# Refining a nanobody against a FecR domain protein

The starting design was a 112-residue nanobody (VHH) modelled against a FecR protein domain-containing protein, whose sequence here may be a single domain.

Target: MSGFSRAGCCALAWSLLLIGSATAQPATDVGCTASPSAAGTQVWRCDNGITIVAENGARFELKDVNRDGHIDTVELSGKALLVEVPRKPGGNPFKVLTPQAIAAVRGTKWAVDVAETKTSVFVANGRVGVTRRVARGRGAVLGPGEGVDVEASGPLTVKTWGQPRVDALMARLGQ

Starting nanobody: EVQLVESGGGLVQAGGSLRLSCVASGITLRGRLLAWYRQPPGNERDWVATILDDNTSYADSVKGRFTVSRDNAKNTLYLQMNSLEPEDTATYYCWDFYDDIWGQGTLVTVSS

Here is the predicted structure of the unmutated complex.
């Protein structure tokens, strides 16, 4: 299997070519362009207005499931992303899949953090609908300042996160 | 203009069945988090069922009797209601999370 990244910024990825096989479509297939940031994170800017900040070492794939040339799905399997999705009434949905959760978003700035047995979701702005991968119960809808921890089972309890927890996650995302 | 229009409600005897439809225009339902709610007479709106992709979930009061589904080719959300009881009497609404749109509702009346 192959590994490949966009040619335009190859210099930053050069020293890590020993990482295993290719994980996903190239960024240009989904309309996104990557650049590094000062904190060792990677910033993806997409032509539908979506911005993704990936924590150093995050494991994720950018996908165009409906094949319209624009990102509509991210599969995150490790560490954290900060995602900003513009509100476009009537537009195509965007979602993030993790091992424990599916997050559907609406005009949001929000973070998702995948640990070994748990997905945590925090909303800075907008609304995020969160369901378990194996759907039991109604799921949860989160607004600004709220978060949820999603495990394999148990209720989805929405809480207002304390500032120290928010700050710790955002620091990992170069914020 | 974005609209959700419910249909299929009516008067039915206890033990009977109905299938509700929610047809969307101005948006494509594929990939959206969608739900059915119901509002019994004189009461608040209660959650009934949710669908996101192939994942479905149900309120305890309807589990095993109601089935939510989506037909992407017809841009339509369905609620199959079996073994209806008088307490299922309500106006049923479909809801789209992404645009926060509700339909106008369809009345289901279950007589004993």
């Amino acid at each position: 299997m192959s590994g490949f990244s966009r040619a335009g910024c190859c210099a930053l990825a050069w020293s890590l070519l020993l990482i295993g096989s290719a994980t996903a479509q190239p960024a240009t297939d989904v309309g996104c362009t990557a650049s590094p940031s000062a904190a060792g994170t990677q910033v993806w800017r997409c032509d539908n207005g979506i911005t993704i900040v990936a924590e150093n070492g995050a494991r994720f794939e950018l996908k165009d499931v409906n094949r319209d040339g624009h990102i509509d799905t991210v599969e995150l399997s490790g560490k954290a992303l900060l995602v900003e999705v513009p509100r476009k009434p009537g537009g195509n949905p965007f979602k993030v899949l993790t091992p424990q959760a599916i997050a559907a978003v609406r005009g949001t700035k929000w973070a998702v953090d995948v640990a070994e047995t748990k997905t945590s979701v925090f909303v800075a702005n907008g609304r995020v609908g969160v369901t378990r991968r194996v759907a039991r119960g109604r799921g949860a809808v989160l607004g600004p300042g709220e978060g949820v921890d999603v495990e394999a089972s148990g209720p989805l309890t929405v809480k207002t996160w304390g500032q120290p927890r928010v700050d710790a996650l955002m620091a990992r995302l170069g914020q | 203009e974005v609209q959700l229009v419910e249909s299929g409600g009516g008067l039915v005897q206890a033990g009977g069945s109905l299938r509700l439809s929610c047809v969307a225009s101005g948006i494509t339902l594929r990939g959206r988090l969608l739900a059915w709610y119901r509002q019994p007479p004189g009461n608040e709106r209660d959650w009934v069922a949710t669908i996101l992709d192939d994942n479905t979930s149900y309120a305890d009061s309807v589990k095993g009797r109601f089935t939510v589904s989506r037909d992407n080719a017809k841009n339509t959300l369905y609620l199959q209601m079996n073994s209806l009881e008088p307490e299922d009497t309500a106006t049923y609404y479909c809801w789209d999370f992404y645009d926060d749109i509700w339909g106008q509702g369809t009345l289901v009346t279950v007589s004993s």

Numbering runs sequentially along each chain rather than following an antibody scheme. All structures and binding outcomes here were computed, not measured.

The nanobody's CDR3 lay across the target strands around A104 and V128 and the loop from R87 to P93. CDR1 met target G91, P93 and A104, CDR2 reached target K95, I102 and A135 to G137, and framework W47 rested against target G137 and R138. Each round changed the parent sequence, meaning the best nanobody so far.

## Round 1: S57->R

S57 in CDR2 lay against target A135 and R136 and hydrogen-bonded to the G137 backbone. Scored computationally, S57->R was a loss.

Arginine bonded to the backbone of target R132 and V134 instead of G137. Bringing positive charge to an arginine-rich loop may have outweighed those bonds.

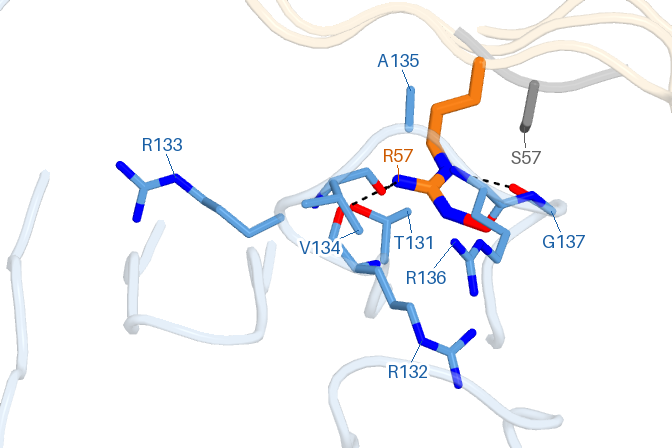
S57->R beside target R132 to G137, with the old side chain gray, the new one orange and target residues blue. These views use one predicted model apiece and draw its polar contacts as dashes; the text follows the consensus of the predictions, so the two can differ.

## Round 2: L33->F/Y98->R

L33 in CDR1 touched target A104. Y98 in CDR3 lay along target G91 to P93, with hydrogen bonds to R87 and N92. Relative to the parent sequence, the pair was predicted to strongly disfavor complex formation.

No reliable binding position emerged, and the two changes could not be judged separately.

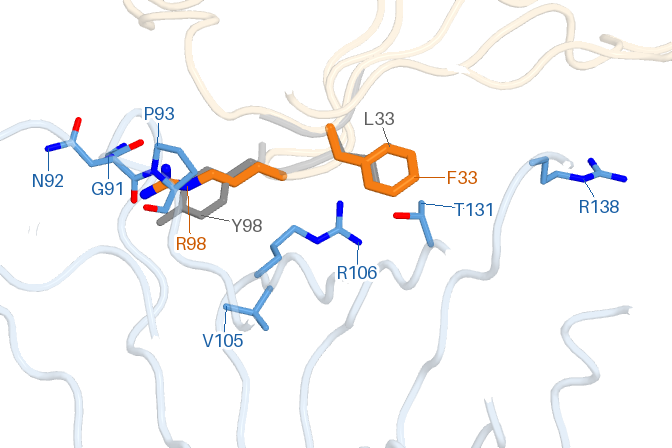
L33->F/Y98->R laid onto the earlier design's pose, near target G91 to P93 and R106.

## Round 3: N55->V

N55 in CDR2 only grazed target I102, R133 and A135. For the N55->V variant, binding was expected to be stronger than the parent's.

Valine settled against target I102 and A135, although binder S57 lost touch with A135. A small nonpolar group probably suited this hydrophobic patch better than an amide. The change was carried forward.

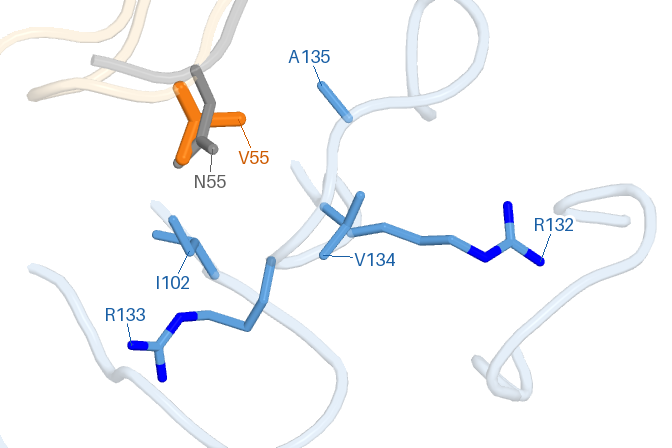
N55->V near target I102 and A135.

## Round 4: R32->N/Y98->W

R32 in CDR1 hydrogen-bonded to the target's G91 backbone and leaned on P93. Binder Y98 lined the same loop, now also bonding to the K88 backbone. The predicted verdict on this pair was a large loss.

The variant could not be placed with confidence. Either change, or both, might have disturbed the hold on that loop.

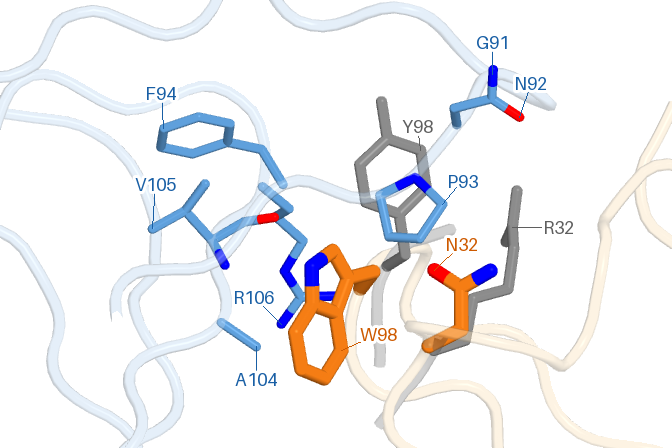
R32->N/Y98->W laid onto the earlier design's pose, near target G91 to F94.

## Round 5: Y98->R

This round changed only Y98, which lay along target G91 to P93. Against the parent sequence, Y98->R seemed to make the modelled complex far less favorable.

The binding position was uncertain. Repulsion from target R87, K88 and R106 was a plausible cause.

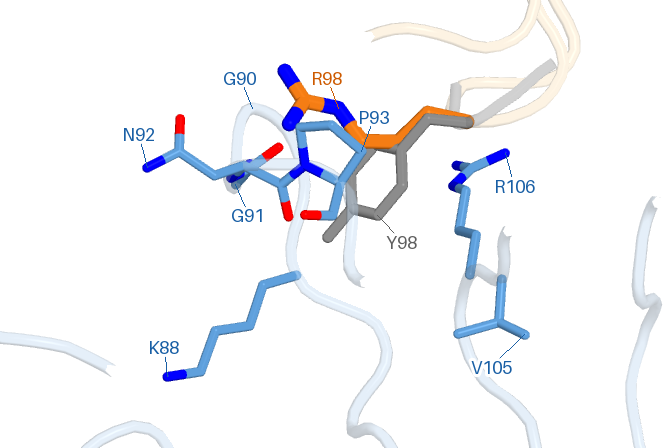
Y98->R near target K88, P93 and R106.

## Round 6: F97->Y

F97 in CDR3 nestled among target A104 to R106, R127 to G129 and V141, its backbone hydrogen-bonded to R106. With F97->Y, expected binding was far weaker than the parent's.

No dependable complex emerged. Tyrosine adds only a hydroxyl, which suggested a snug site with no room or partner for a polar tip.

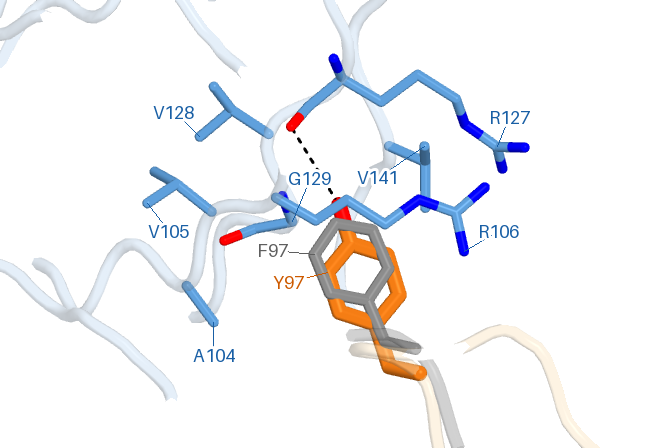
F97->Y among target A104, R106, G129 and V141.

## Round 7: L33->I

Binder L33 rested on target A104. L33->I scored as a large predicted loss.

The model could not settle on a pose. Isoleucine matches leucine in size but branches closer to the backbone, so shape probably mattered here.

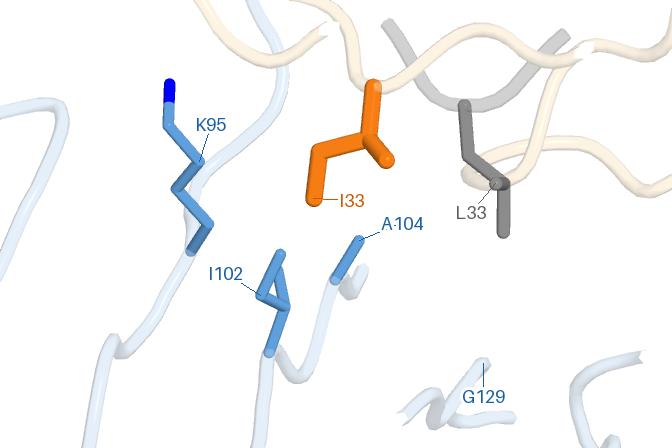
L33->I near target A104 and G129.

## Round 8: D99->E

D99 in CDR3 formed a salt bridge with target R87, touched P89 and hydrogen-bonded to the G90 backbone. Compared with the parent sequence, D99->E was predicted to disfavor the complex.

Glutamate kept only the G90 bond, and binder I27 lost contact with target G90. Although the charge was preserved, the longer side chain apparently fitted this turn less well.

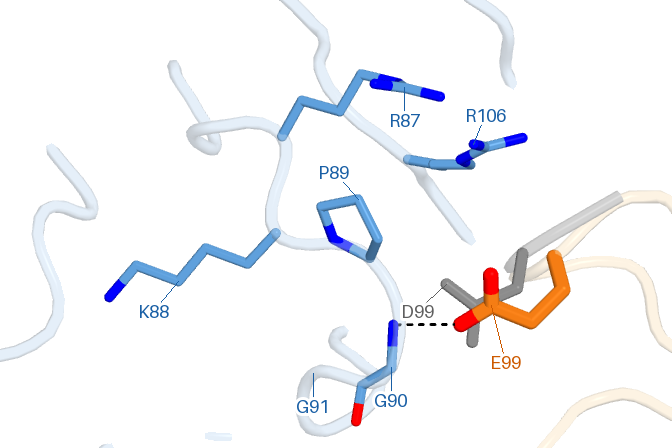
D99->E beside target R87 to G91.

## Round 9: L33->V/D100->Q

Binder L33 touched target A104, while D100 in CDR3 made a salt bridge with target R106. For this variant, expected binding fell far below the parent's.

No trustworthy pose was found. Glutamine gave up the charge and valine, like isoleucine, branches early, but neither could be singled out.

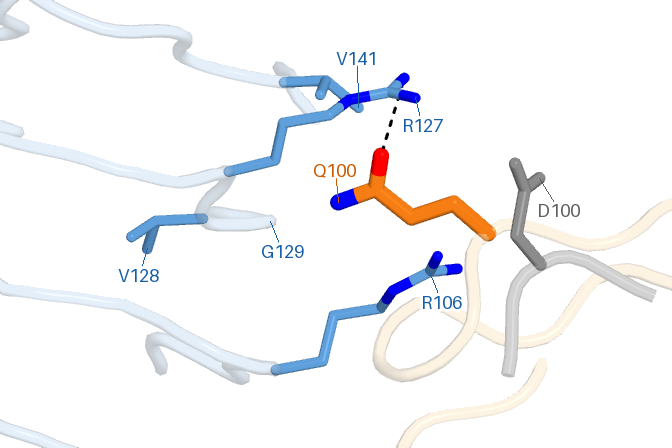
D100->Q near target R106, R127 and V141.

## Round 10: Y98->L

Binder Y98 followed target G91 to P93 and hydrogen-bonded to R87, K88 and N92. The computed verdict on Y98->L was a large loss.

Leucine lost those bonds and moved onto target P93, A104 and V105. Binder L33 and F97 both lost A104, F97 also lost V105, and binder R32 came near the like-charged target R106. Leucine seemed to displace its neighbors from their sites.

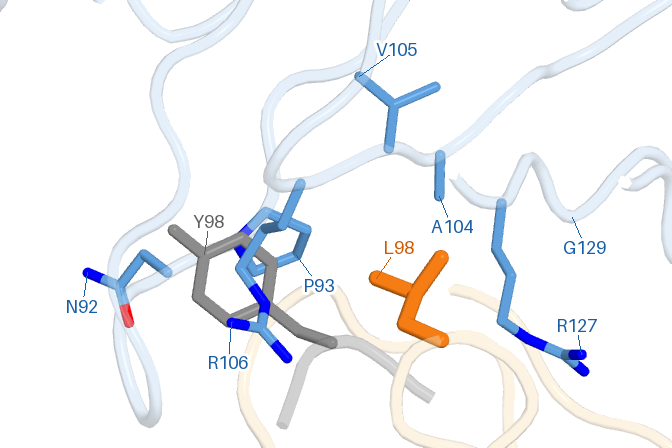
Y98->L near target P93, A104 and V105.

## Round 11: D100->Y

Binder D100 lay against target R106 and paired with its charge. Relative to the parent sequence, D100->Y was predicted to strongly disfavor association.

Its placement was unreliable. A bulky neutral ring cannot make the salt bridge, a likely cause given the nearby target R127 as well.

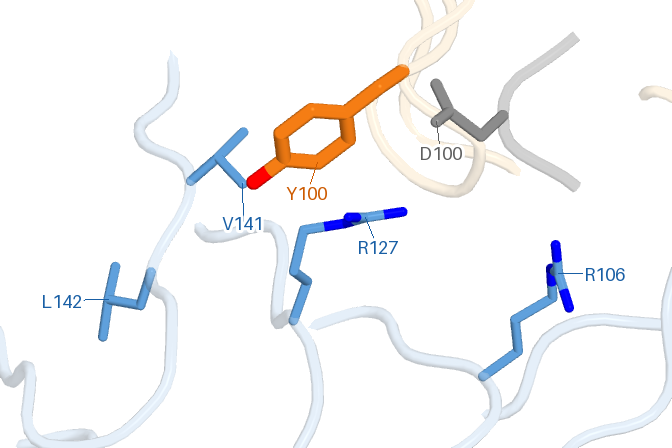
D100->Y near target R106 and R127.

## Round 12: L52->I

L52 in CDR2 touched target I102. For L52->I, binding was expected to be far stronger than the parent's.

Isoleucine kept I102 and also reached target K95, while binder S57 regained target A135. Its branching probably fitted these strands better. Binder D99 lost its salt bridge to target R87, so that pairing appeared dispensable. The change joined V55 in the parent sequence.

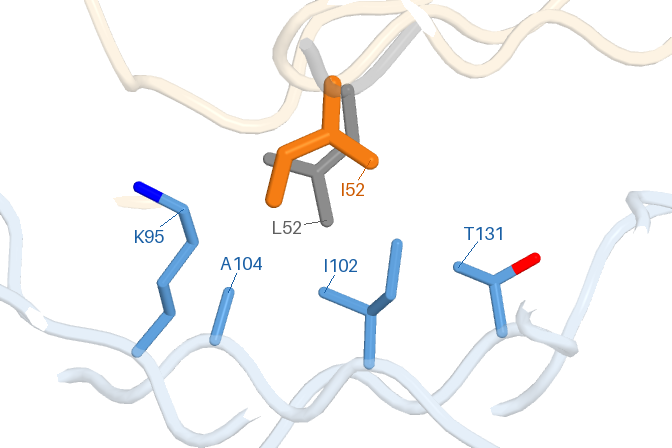
L52->I near target K95 and I102.

## Round 13: I52->M/Y98->I

Binder I52 touched target K95 and I102, and Y98 still lined target G91 to P93. Scored together, these changes were a large predicted loss.

Methionine gave up K95 for target A104 and T131, while I98 moved onto target A104 to R106. Binder L33 and F97 again lost A104. This resembled the displacement in round 10, though either change could have contributed.

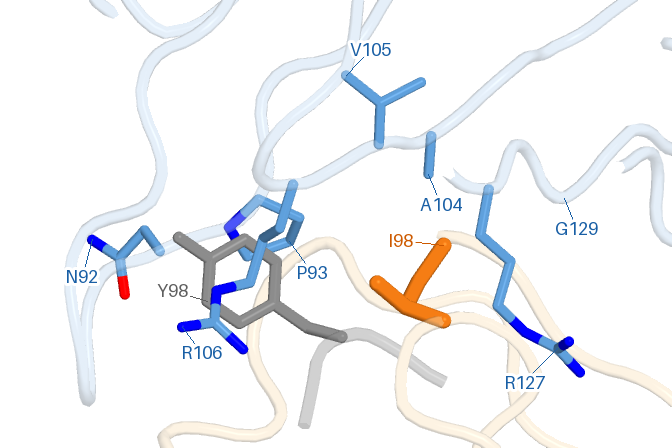
Y98->I near target A104 to R106.

## Round 14: S57->N/Y98->N

Binder S57 touched target A135 and bonded to the G137 backbone. Y98 lay along target G91 to P93, bonding to the K88 and N92 backbones. Against the parent sequence, the pair was predicted to favor complex formation.

N57 hydrogen-bonded to target T131, while N98 only brushed the target. The new bond may have helped, and a small polar residue at 98 may have left its neighbors undisturbed, but neither change was tried alone. Both were carried forward.

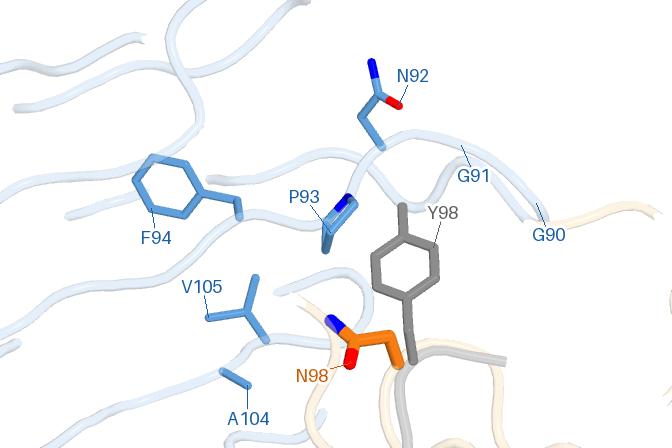
Y98->N near target P93, F94, A104 and V105.

## Round 15: R32->H

Binder R32 bonded to the target's G91 backbone and leaned on P93. For R32->H, expected binding was much weaker than the parent's.

Histidine kept P93 but lost the bond, and binder I27 and D99 lost target G90 and P89, respectively. Arginine's reach probably helped secure the whole loop.

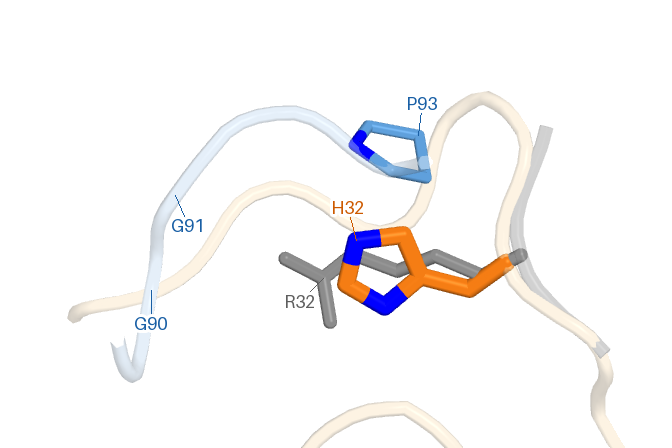
R32->H beside target G90, G91 and P93.

## Round 16: R30->N

R30 in CDR1 made only glancing contact with target P93. The predicted verdict on R30->N was neutral.

Asparagine was equally peripheral, which probably explained the tolerance, though binder N57 gained a bond to the target's G137 backbone. The parent sequence was retained.

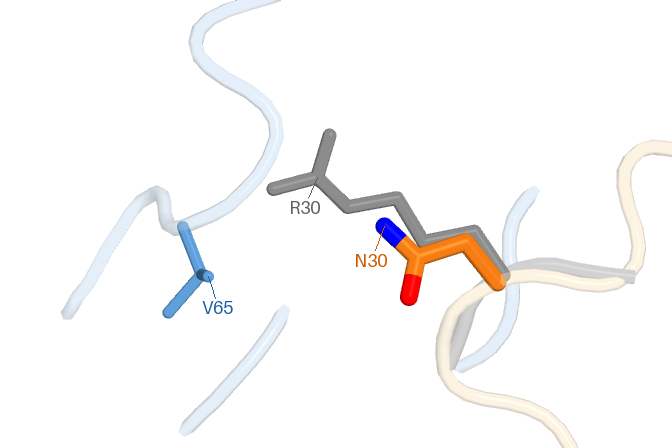
R30->N with target V65.

## Round 17: F97->A

Binder F97 filled the site between target A104, R106, G129 and V141. Relative to the parent sequence, F97->A was predicted to greatly disfavor the complex.

No convincing pose remained. Removing the ring presumably left this central site empty.

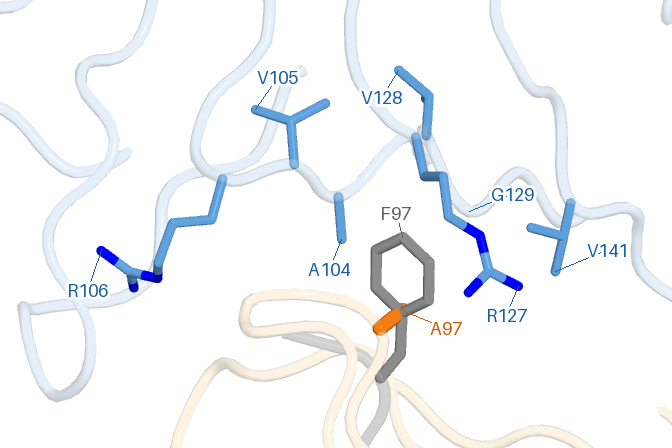
F97->A among target A104, R106, G129 and V141.

## The final design and what the target favors

The best design came from round 14 and carried L52->I/N55->V/S57->N/Y98->N. Its predicted binding was far better than the starting design's, with a confidently modelled interface.

Final nanobody: EVQLVESGGGLVQAGGSLRLSCVASGITLRGRLLAWYRQPPGNERDWVATIIDDVTNYADSVKGRFTVSRDNAKNTLYLQMNSLEPEDTATYYCWDFNDDIWGQGTLVTVSS

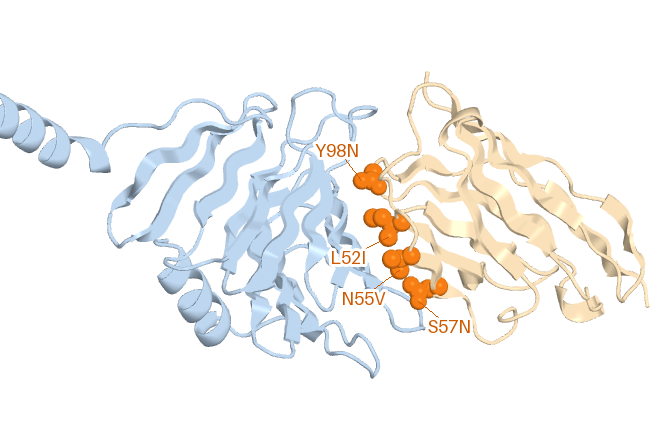
The whole final complex, with the target pale blue, the binder pale orange and side chains that differ from the start as orange spheres.

The predictions favored a core of binder F97 between the target strands, L33 against target A104 and an acidic D100 paired with target R106. Binder R32 and the short D99 held the target's P89 to P93 loop.

CDR2 offered room for improvement, with the branched, nonpolar I52 and V55 against target I102, beside D53's salt bridge to target K95. Asparagines at binder positions 57 and 98 were favored as a pair, while position 30 tolerated the one change tried.

The predictions argued against adding positive charge at binder positions 57 or 98, placing leucine or similar aliphatic residues at 98, and disturbing the core, where even F97->Y and L33->I were costly.